Mutations in a nanobody against the autoproteolytic subunit of DNA polymerase V

A loop arginine stands out at this site on the autoproteolytic subunit of error-prone DNA polymerase V from Pseudomonadota. It sits beside an alanine, a leucine and a valine, and it formed a salt bridge with the starting nanobody. All structures here, and all verdicts on whether binding rose, fell or held, came from computation rather than measurement.

Target sequence: MVQGTVRAGFPSPADDFSVKRHDLNELLITHPSATFFWRVRGTSMLAAGIADGDILVVNRALVPHHGDIVVAEVDNDFTVKYLHKRAGRVKLRAADPTFPDIVFEDAEAQRLVVVGVVTSTIKRFR

Starting nanobody: QVQLQESGGGLVQAGGSLRLSCAASGNTYSTRYMGWYRQAPGKEREFVAAIEWDGSADYADSVKGRFTISRDNAKNTVYLQMNSLKPEDTAVYYCASISYSYWGQGTQVTVSS

Co-folded model of the target and the binder:
Amino acid sequence: MVQGTVRAGFPSPADDFSVKRHDLNELLITHPSATFFWRVRGTSMLAAGIADGDILVVNRALVPHHGDIVVAEVDNDFTVKYLHKRAGRVKLRAADPTFPDIVFEDAEAQRLVVVGVVTSTIKRFR
Amino acid sequence: QVQLQESGGGLVQAGGSLRLSCAASGNTYSTRYMGWYRQAPGKEREFVAAIEWDGSADYADSVKGRFTISRDNAKNTVYLQMNSLKPEDTAVYYCASISYSYWGQGTQVTVSS
């Protein structure tokens, strides 16, 4: 990890600048045995910075809360959405409001399974 | 709705064993992915182990090889077998329905040196 700050507009050798090799596992993964990588298909979460082809870091040791971005299984299909969980109601909501909410009237009896909480995304440009 | 009740905590000497139980009452959908977490005084709650409905399990590195999570789906109960206990395992242990964010009340485990 680069330790220090990089200032915009005035590149300079920074006295605080240092370069170390980092293990991405140490940087991104707090629970290795419960962490999965998931490739995104689709654009419903683009406004949250998650684009088609991005790789999600999914932590299954985290208990999902309202407002988390989650990977969820609904009727044998997987999706990445915001979890809306309030007042006993559960919805999966895209970042793009043109996508309809997926609403669960009785989430405890439904086929909704939150697979895990998305903690990071990895963007590949090539 | 689900309620989770832990039991089996207590005082044990280092190197000893304890078995925790988590009985769930309610529907089976909310218990398909269950876990154990622990919280020592002054520390944040941390993950210990999780288990799928089919018995597939995941563990924190600090307990791997010493703790075993298992389940009895007929009884809707999840177990944590804790062997080779160390003083650093001392904590309140909580059962959770992970996907639905339901928590038990906790059971104290104290490991004396």

Numbering is sequential along each chain, without an antibody scheme. Every candidate was built on and compared with the baseline, the best design up to that point, and all mutations were in the nanobody.

The first candidate combined Tyr33Pro in CDR1 with Ser101Phe in CDR3. The predicted effect was strongly negative, and no reliable complex emerged. Tyr33 had lain against target Arg60 and hydrogen-bonded to its backbone, while Ser101 had bonded to the backbone of target Pro64. Neither new side chain could donate such a bond, so either loss may have mattered.

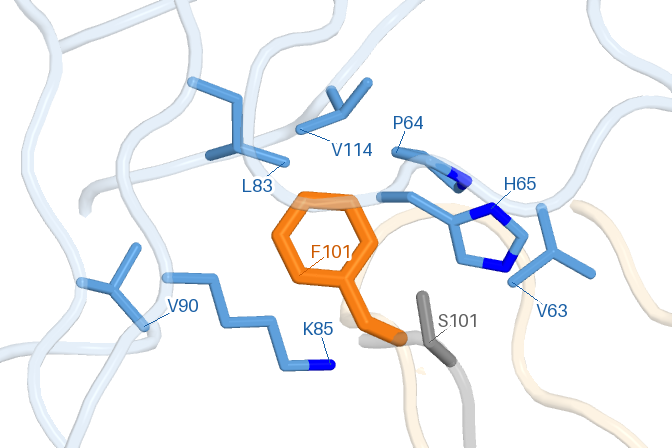
Ser101Phe near target Val63, Pro64 and Lys85, with the old side chain gray, the new one orange and target residues blue. Dashes in these pictures mark polar contacts in a single prediction; the text goes by what most predictions agree on, which may be fewer bonds.

Tyr59Gln in CDR2, with Ile98Phe and Ser99Gly in CDR3, also had a large negative predicted effect and left the binding mode unresolved. Ile98 had rested on target Val63, and Ser99 had bonded to the backbone of target Val114. Glycine removed that hydroxyl, and phenylalanine may have crowded the valine. Tyr59 had bonded to target Ser33 through its backbone, which glutamine could in principle retain.

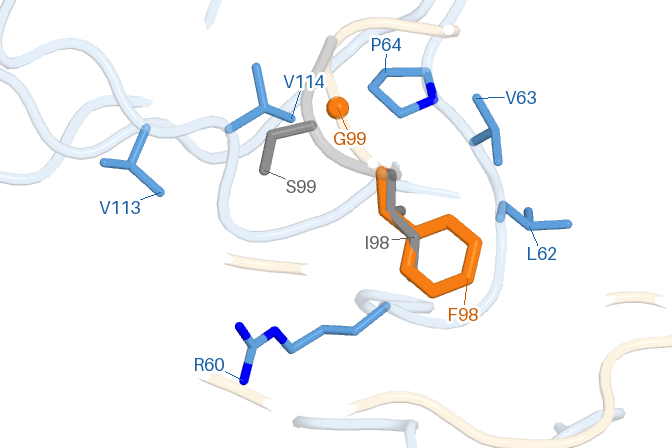
Ser99Gly and Ile98Phe laid onto the earlier pose, near target Val63 and Val114.

For Asp58Gly, Tyr59His and Ser101Asn, the predicted effect was positive, and all three entered the baseline. In CDR2, Asp58 had leaned on target Ser33 and Ala34, whereas glycine only grazed Ser33, and His59 kept the backbone bond. Asn101 traded the Pro64 bond for contact with target Val63, which framework Tyr37 stopped touching. Removing a partly buried charge may have helped, but no mutation was isolated.

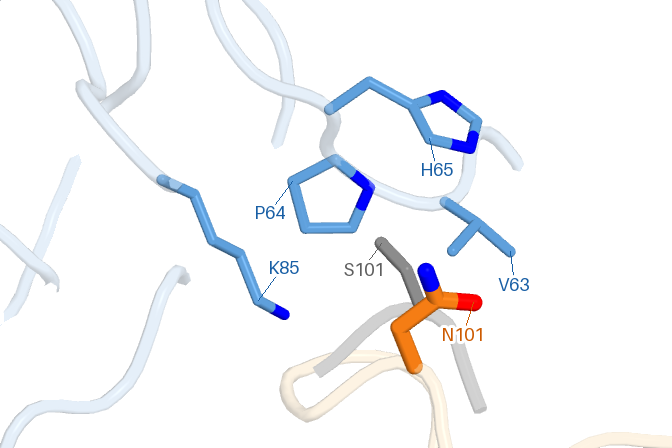
Ser101Asn beside target Val63, Pro64, His65 and Lys85.

Tyr33Ile with Ser99Asp had a sharply negative predicted effect, with no dependable placement on the target. Isoleucine lacked the hydroxyl that had reached the backbone of target Arg60. Aspartate put a charge where serine had bonded to target Val114, probably a poor match for a valine-rich strand.

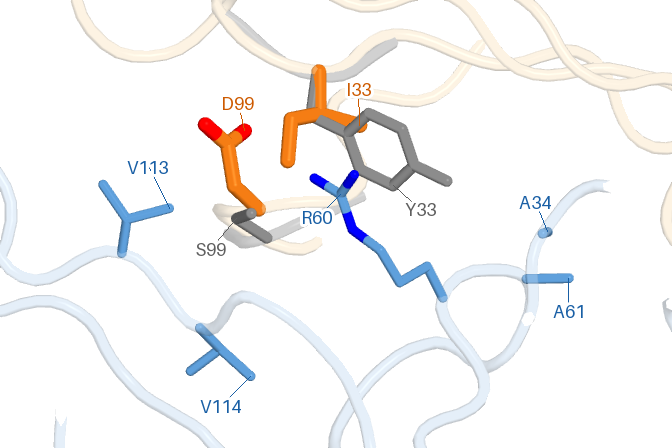
Ser99Asp and Tyr33Ile laid onto the earlier pose, near target Arg60, Val113 and Val114.

The CDR1 pair Asn27His and Ser30His was neutral in its predicted effect and was not kept. Asn27 had only brushed target Glu108, and His27 found no lasting partner. Ser30 had hydrogen-bonded to Glu108, while His30 just reached target Ala109. Nanobody Tyr100 and Tyr102 also lost Glu108, as Tyr29 gained contact with target Gln110. The Glu108 contacts therefore looked replaceable.

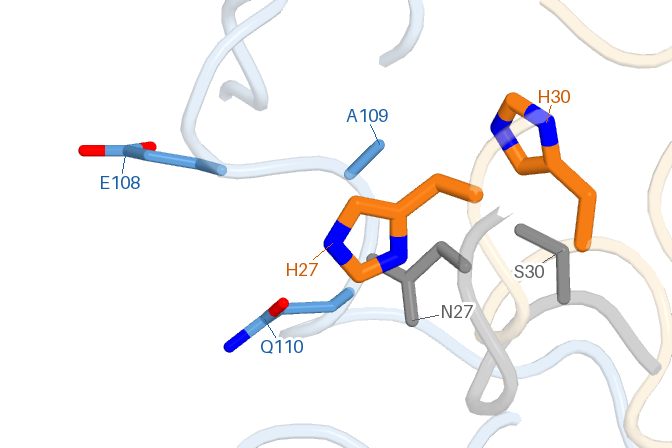
Ser30His and Asn27His beside target Glu108, Ala109 and Gln110.

Next came Gly58Ile and Tyr100Phe, whose predicted effect was positive, and both were carried forward. Ile58 reached target Ser33, Ala34 and Phe36, plausibly covering a largely nonpolar patch that glycine had left open. In CDR3, Phe100 gave up the tyrosine's bond to the backbone of target Leu112, but kept its own backbone bond to Lys85 and its contact with Glu108. Nanobody Asn27 bonded to Glu108, and Tyr37 returned to Val63.

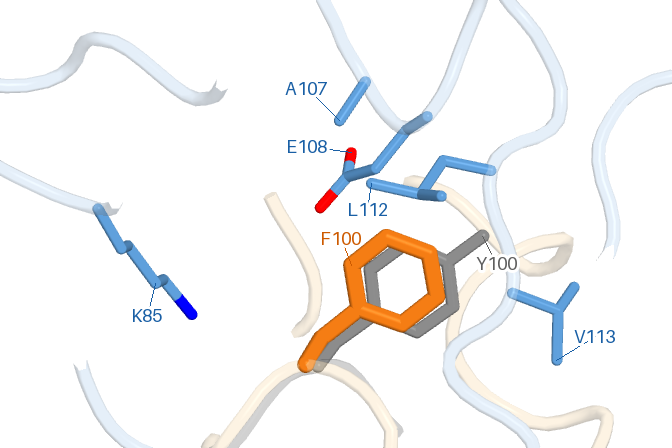
Tyr100Phe among target Lys85, Ala107, Glu108 and Leu112.

Ile58Asp and His59Tyr restored the starting CDR2, and the predicted effect was negative. Aspartate still met target Ser33 and Ala34 but missed Phe36, and nanobody Asn27 lost its Glu108 bond. Since position 59 bonded to Ser33 through its backbone either way, replacing a hydrophobic group with a charge at 58 was the likelier cause.

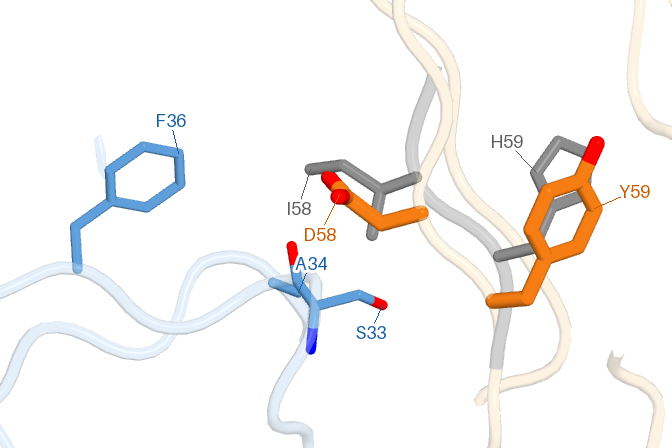
Ile58Asp and His59Tyr opposite target Ser33, Ala34 and Phe36.

With Ser99Ile and Asn101Tyr, the predicted effect was heavily negative, and the model found no convincing arrangement. Isoleucine could not reproduce the serine's bond to target Val114, and tyrosine put a large ring where asparagine had fitted against target Val63. Lost bonding, crowding or both could have been responsible.

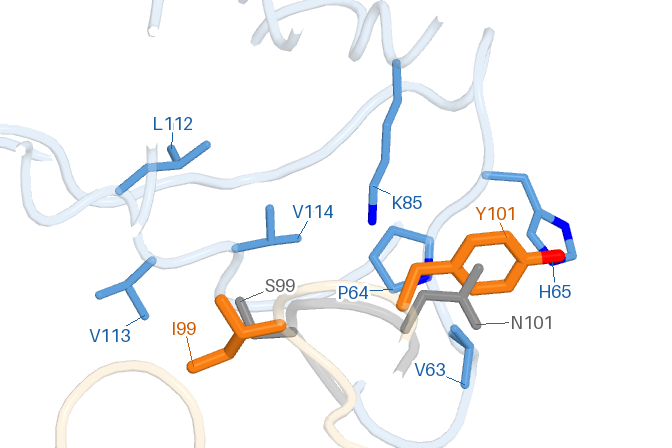
Asn101Tyr and Ser99Ile near target Val63, Lys85 and Val114.

Ile58Asp was then paired with Asn101Leu, for a large negative predicted effect and no trustworthy complex. Isoleucine's fit against target Phe36 was removed again, and the amide beside target Val63 became a nonpolar group. Asp58 had been compatible with a defined complex before, so suspicion fell on Leu101 or on the combination.

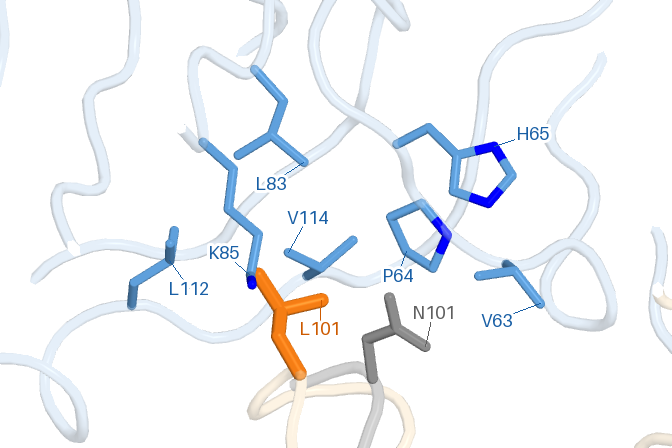
Asn101Leu near target Val63, Pro64, Lys85 and Val114.

The predicted effect of Asn27Thr with Glu52Phe was strongly negative, leaving the nanobody's position uncertain. Asn27 had bonded to target Glu108, and Glu52 in CDR2 had formed the salt bridge with target Arg60. Position 27 had already accepted histidine, which made the loss of the charge pair the more plausible explanation.

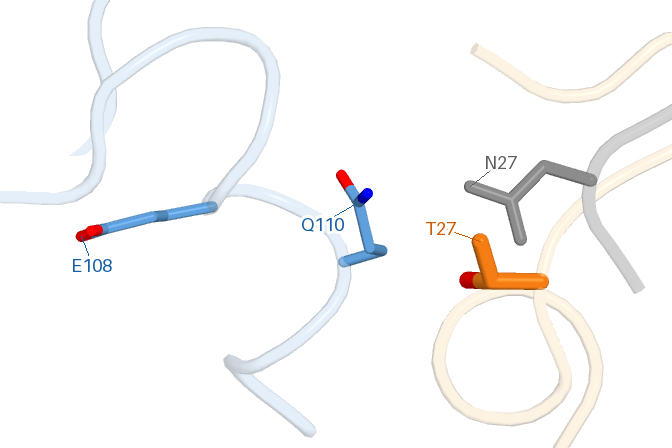
Asn27Thr beside target Glu108 and Gln110.

Tyr33His and Ile98Arg together had a severely negative predicted effect and yielded no settled complex. Histidine kept a ring but may have been too short to bond to the backbone of target Arg60. Arginine replaced a compact hydrophobic partner of target Val63 with a long, charged one, close to the positive Arg60.

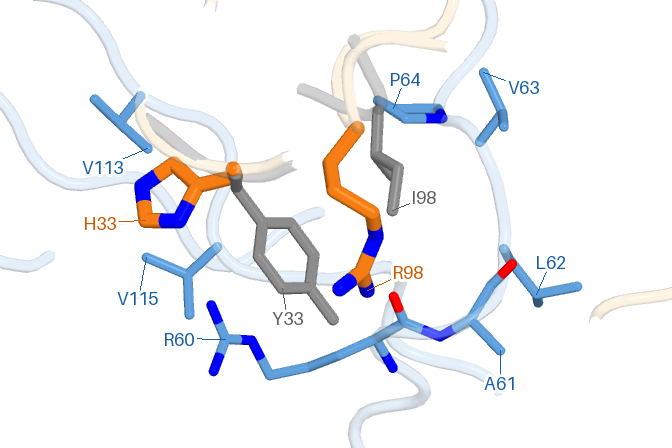
Ile98Arg and Tyr33His laid onto the earlier pose, near target Arg60, Leu62 and Val63.

Ser30Thr with Ile58Leu proved neutral in predicted effect, so the baseline stood. Thr30 touched target Glu108 without the serine's hydrogen bond. Leu58 let go of target Ser33 but still covered Ala34 and Phe36, while framework Phe47 gained Ala34 and Tyr37 lost Val63. Either branched hydrophobic residue seemed to suit this patch.

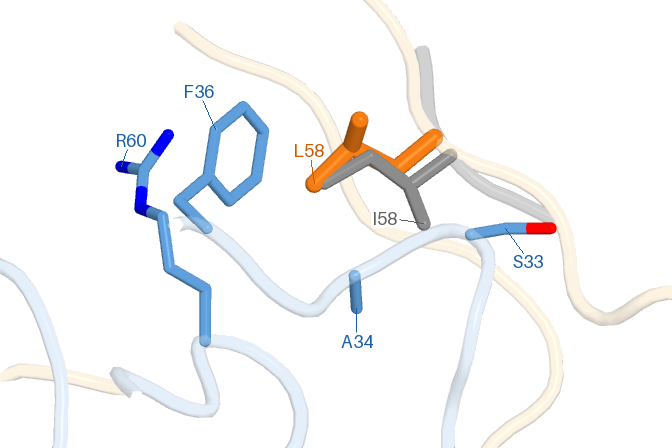
Ile58Leu against target Ser33, Ala34, Phe36 and Arg60.

For Tyr29His, Tyr33Glu and Phe100Lys, the predicted effect was large and negative, with no credible docking. In this baseline, Tyr29 had lain on target Arg111 and Val113 and bonded to the Arg111 backbone. Tyr33 had covered target Arg60, and Phe100 had met Glu108. The new charges might have complemented those last two partners, but apparently could not make up for the lost rings.

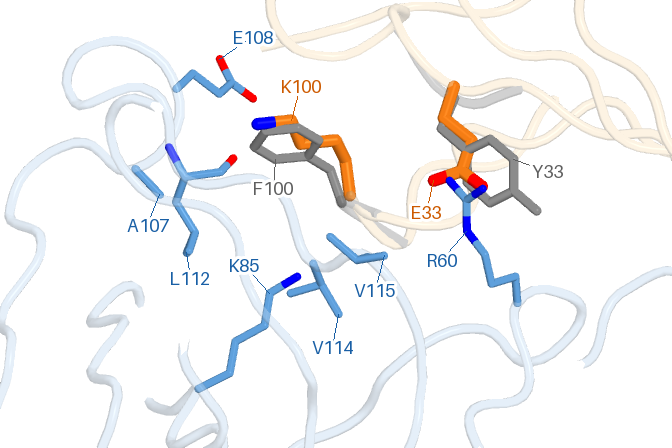
Phe100Lys and Tyr33Glu laid onto the earlier pose, near target Arg60, Lys85 and Glu108.

Ile58Asn, Ile98Tyr and Phe100Leu likewise had a strongly negative predicted effect, and the complex was poorly defined. The mutations placed a polar group by target Phe36, a bulky ring by Val63 and a smaller side chain by Glu108. Their individual costs could not be separated.

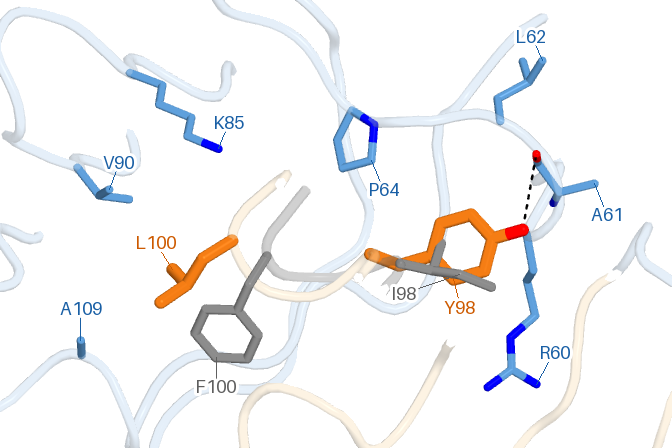
Ile98Tyr and Phe100Leu near target Arg60, Leu62, Pro64 and Lys85.

Ile98Gly with Asn101Leu had a negative predicted effect, and the nanobody shifted on the target. Both positions left target Val63: Gly98 made a backbone-to-backbone bond with Val114, and Leu101 settled on Lys85 and Val90. Nanobody Phe100 gained target Pro64, but Asn27 and Tyr29 lost hydrogen bonds and Phe47 lost target His31. Shrinking 98 perhaps made room for leucine, at the expense of contacts elsewhere.

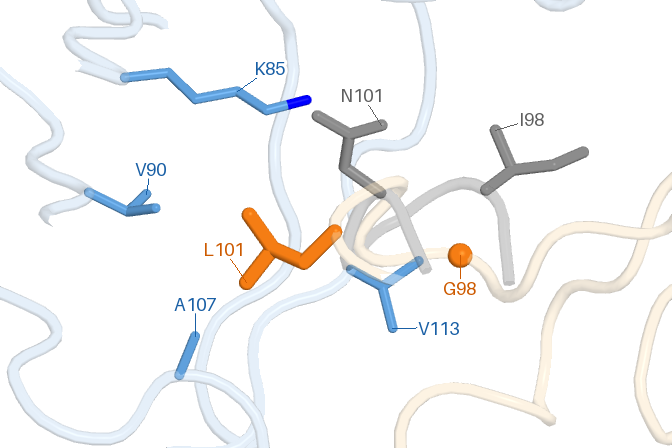
Asn101Leu and Ile98Gly near target Lys85, Val90 and Val113, with the old binder laid onto the new pose.

Tyr29Gly and Ser30Gly had a large positive predicted effect and joined the baseline. Position 29 gave up target Arg111 and Val113 for a backbone-to-backbone bond with Gln110, and position 30 went from bonding Glu108 to skimming Ala109. Nanobody Arg32 now lay against Gln110 and bonded to its backbone, Asn27 moved from Glu108 to the backbone of Asp106, and Ile58 lost Ser33. The small, flexible glycines probably let CDR1 fit more closely around the target's short helix.

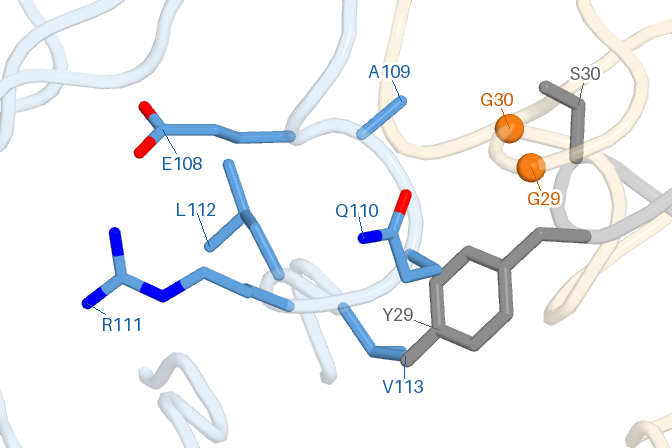
Tyr29Gly and Ser30Gly along the target segment from Glu108 to Val113.

The predicted effect of Ile98Trp with Ser99Val was sharply negative, and no reliable binding mode remained. Tryptophan was much larger than the isoleucine on target Val63. Ser99 had nestled against target Val113 and Val114, and although valine matched their nonpolar character, it could not supply the serine's bond to the Val114 backbone.

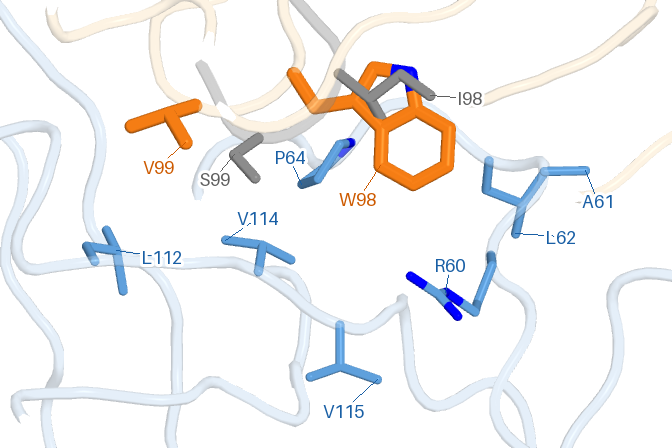
Ile98Trp and Ser99Val near target Arg60, Leu62, Pro64 and Val114.

Glu52Leu with Ile98Arg had a large negative predicted effect, again without a well-defined complex. Leucine removed the counter-charge to target Arg60, while arginine added a like charge nearby in place of the hydrophobic contact with target Val63. Both were plausible liabilities.

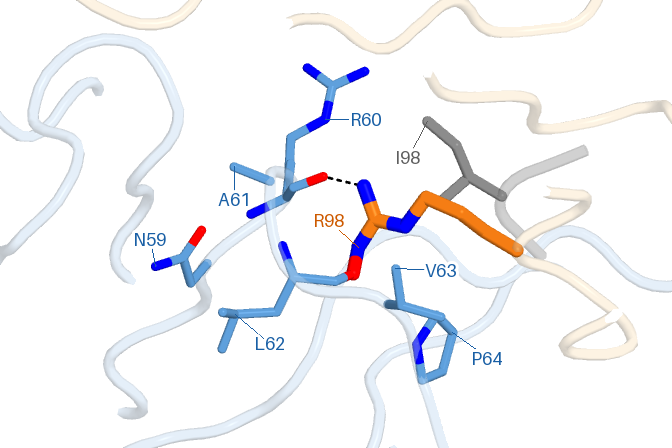
Ile98Arg beside target Arg60, Leu62, Val63 and Pro64.

The best design overall carried Tyr29Gly, Ser30Gly, Asp58Ile, Tyr59His, Tyr100Phe and Ser101Asn. Its predicted binding was far better than that of the starting nanobody, and its interface was modelled with confidence.

Final nanobody: QVQLQESGGGLVQAGGSLRLSCAASGNTGGTRYMGWYRQAPGKEREFVAAIEWDGSAIHADSVKGRFTISRDNAKNTVYLQMNSLKPEDTAVYYCASISFNYWGQGTQVTVSS

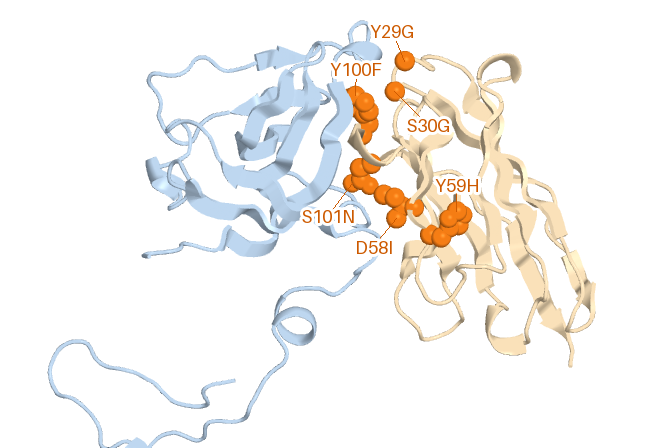
The whole final complex, with the target pale blue, the nanobody pale orange and side chains that differ from the start as orange spheres.

The predictions favored meeting target Arg60 with an acid at nanobody position 52 and a tyrosine at 33. Target Val63 was best served by Ile98 and a modest polar residue such as Asn101, supported by framework Tyr37 and Trp103, while Phe47 covered target His31 and Ala61. Position 99 suited a small hydroxyl that could reach the target Val114 backbone. Target Ala34 and Phe36 called for isoleucine or leucine at 58, and Phe100 ended up against target Val90, Ala109 and Leu112.

In CDR1, the models preferred glycines at 29 and 30, with backbone bonding to target Gln110 and a salt bridge from nanobody Arg32 to target Glu73. Bonds to target Glu108 appeared dispensable. The predictions argued against replacing Tyr33, Glu52 or Ser99, against aromatic or charged residues at 98, against rings at 101 and against aspartate at 58. Because every candidate carried several mutations, these preferences were inferred from recurring patterns and were never tested one residue at a time.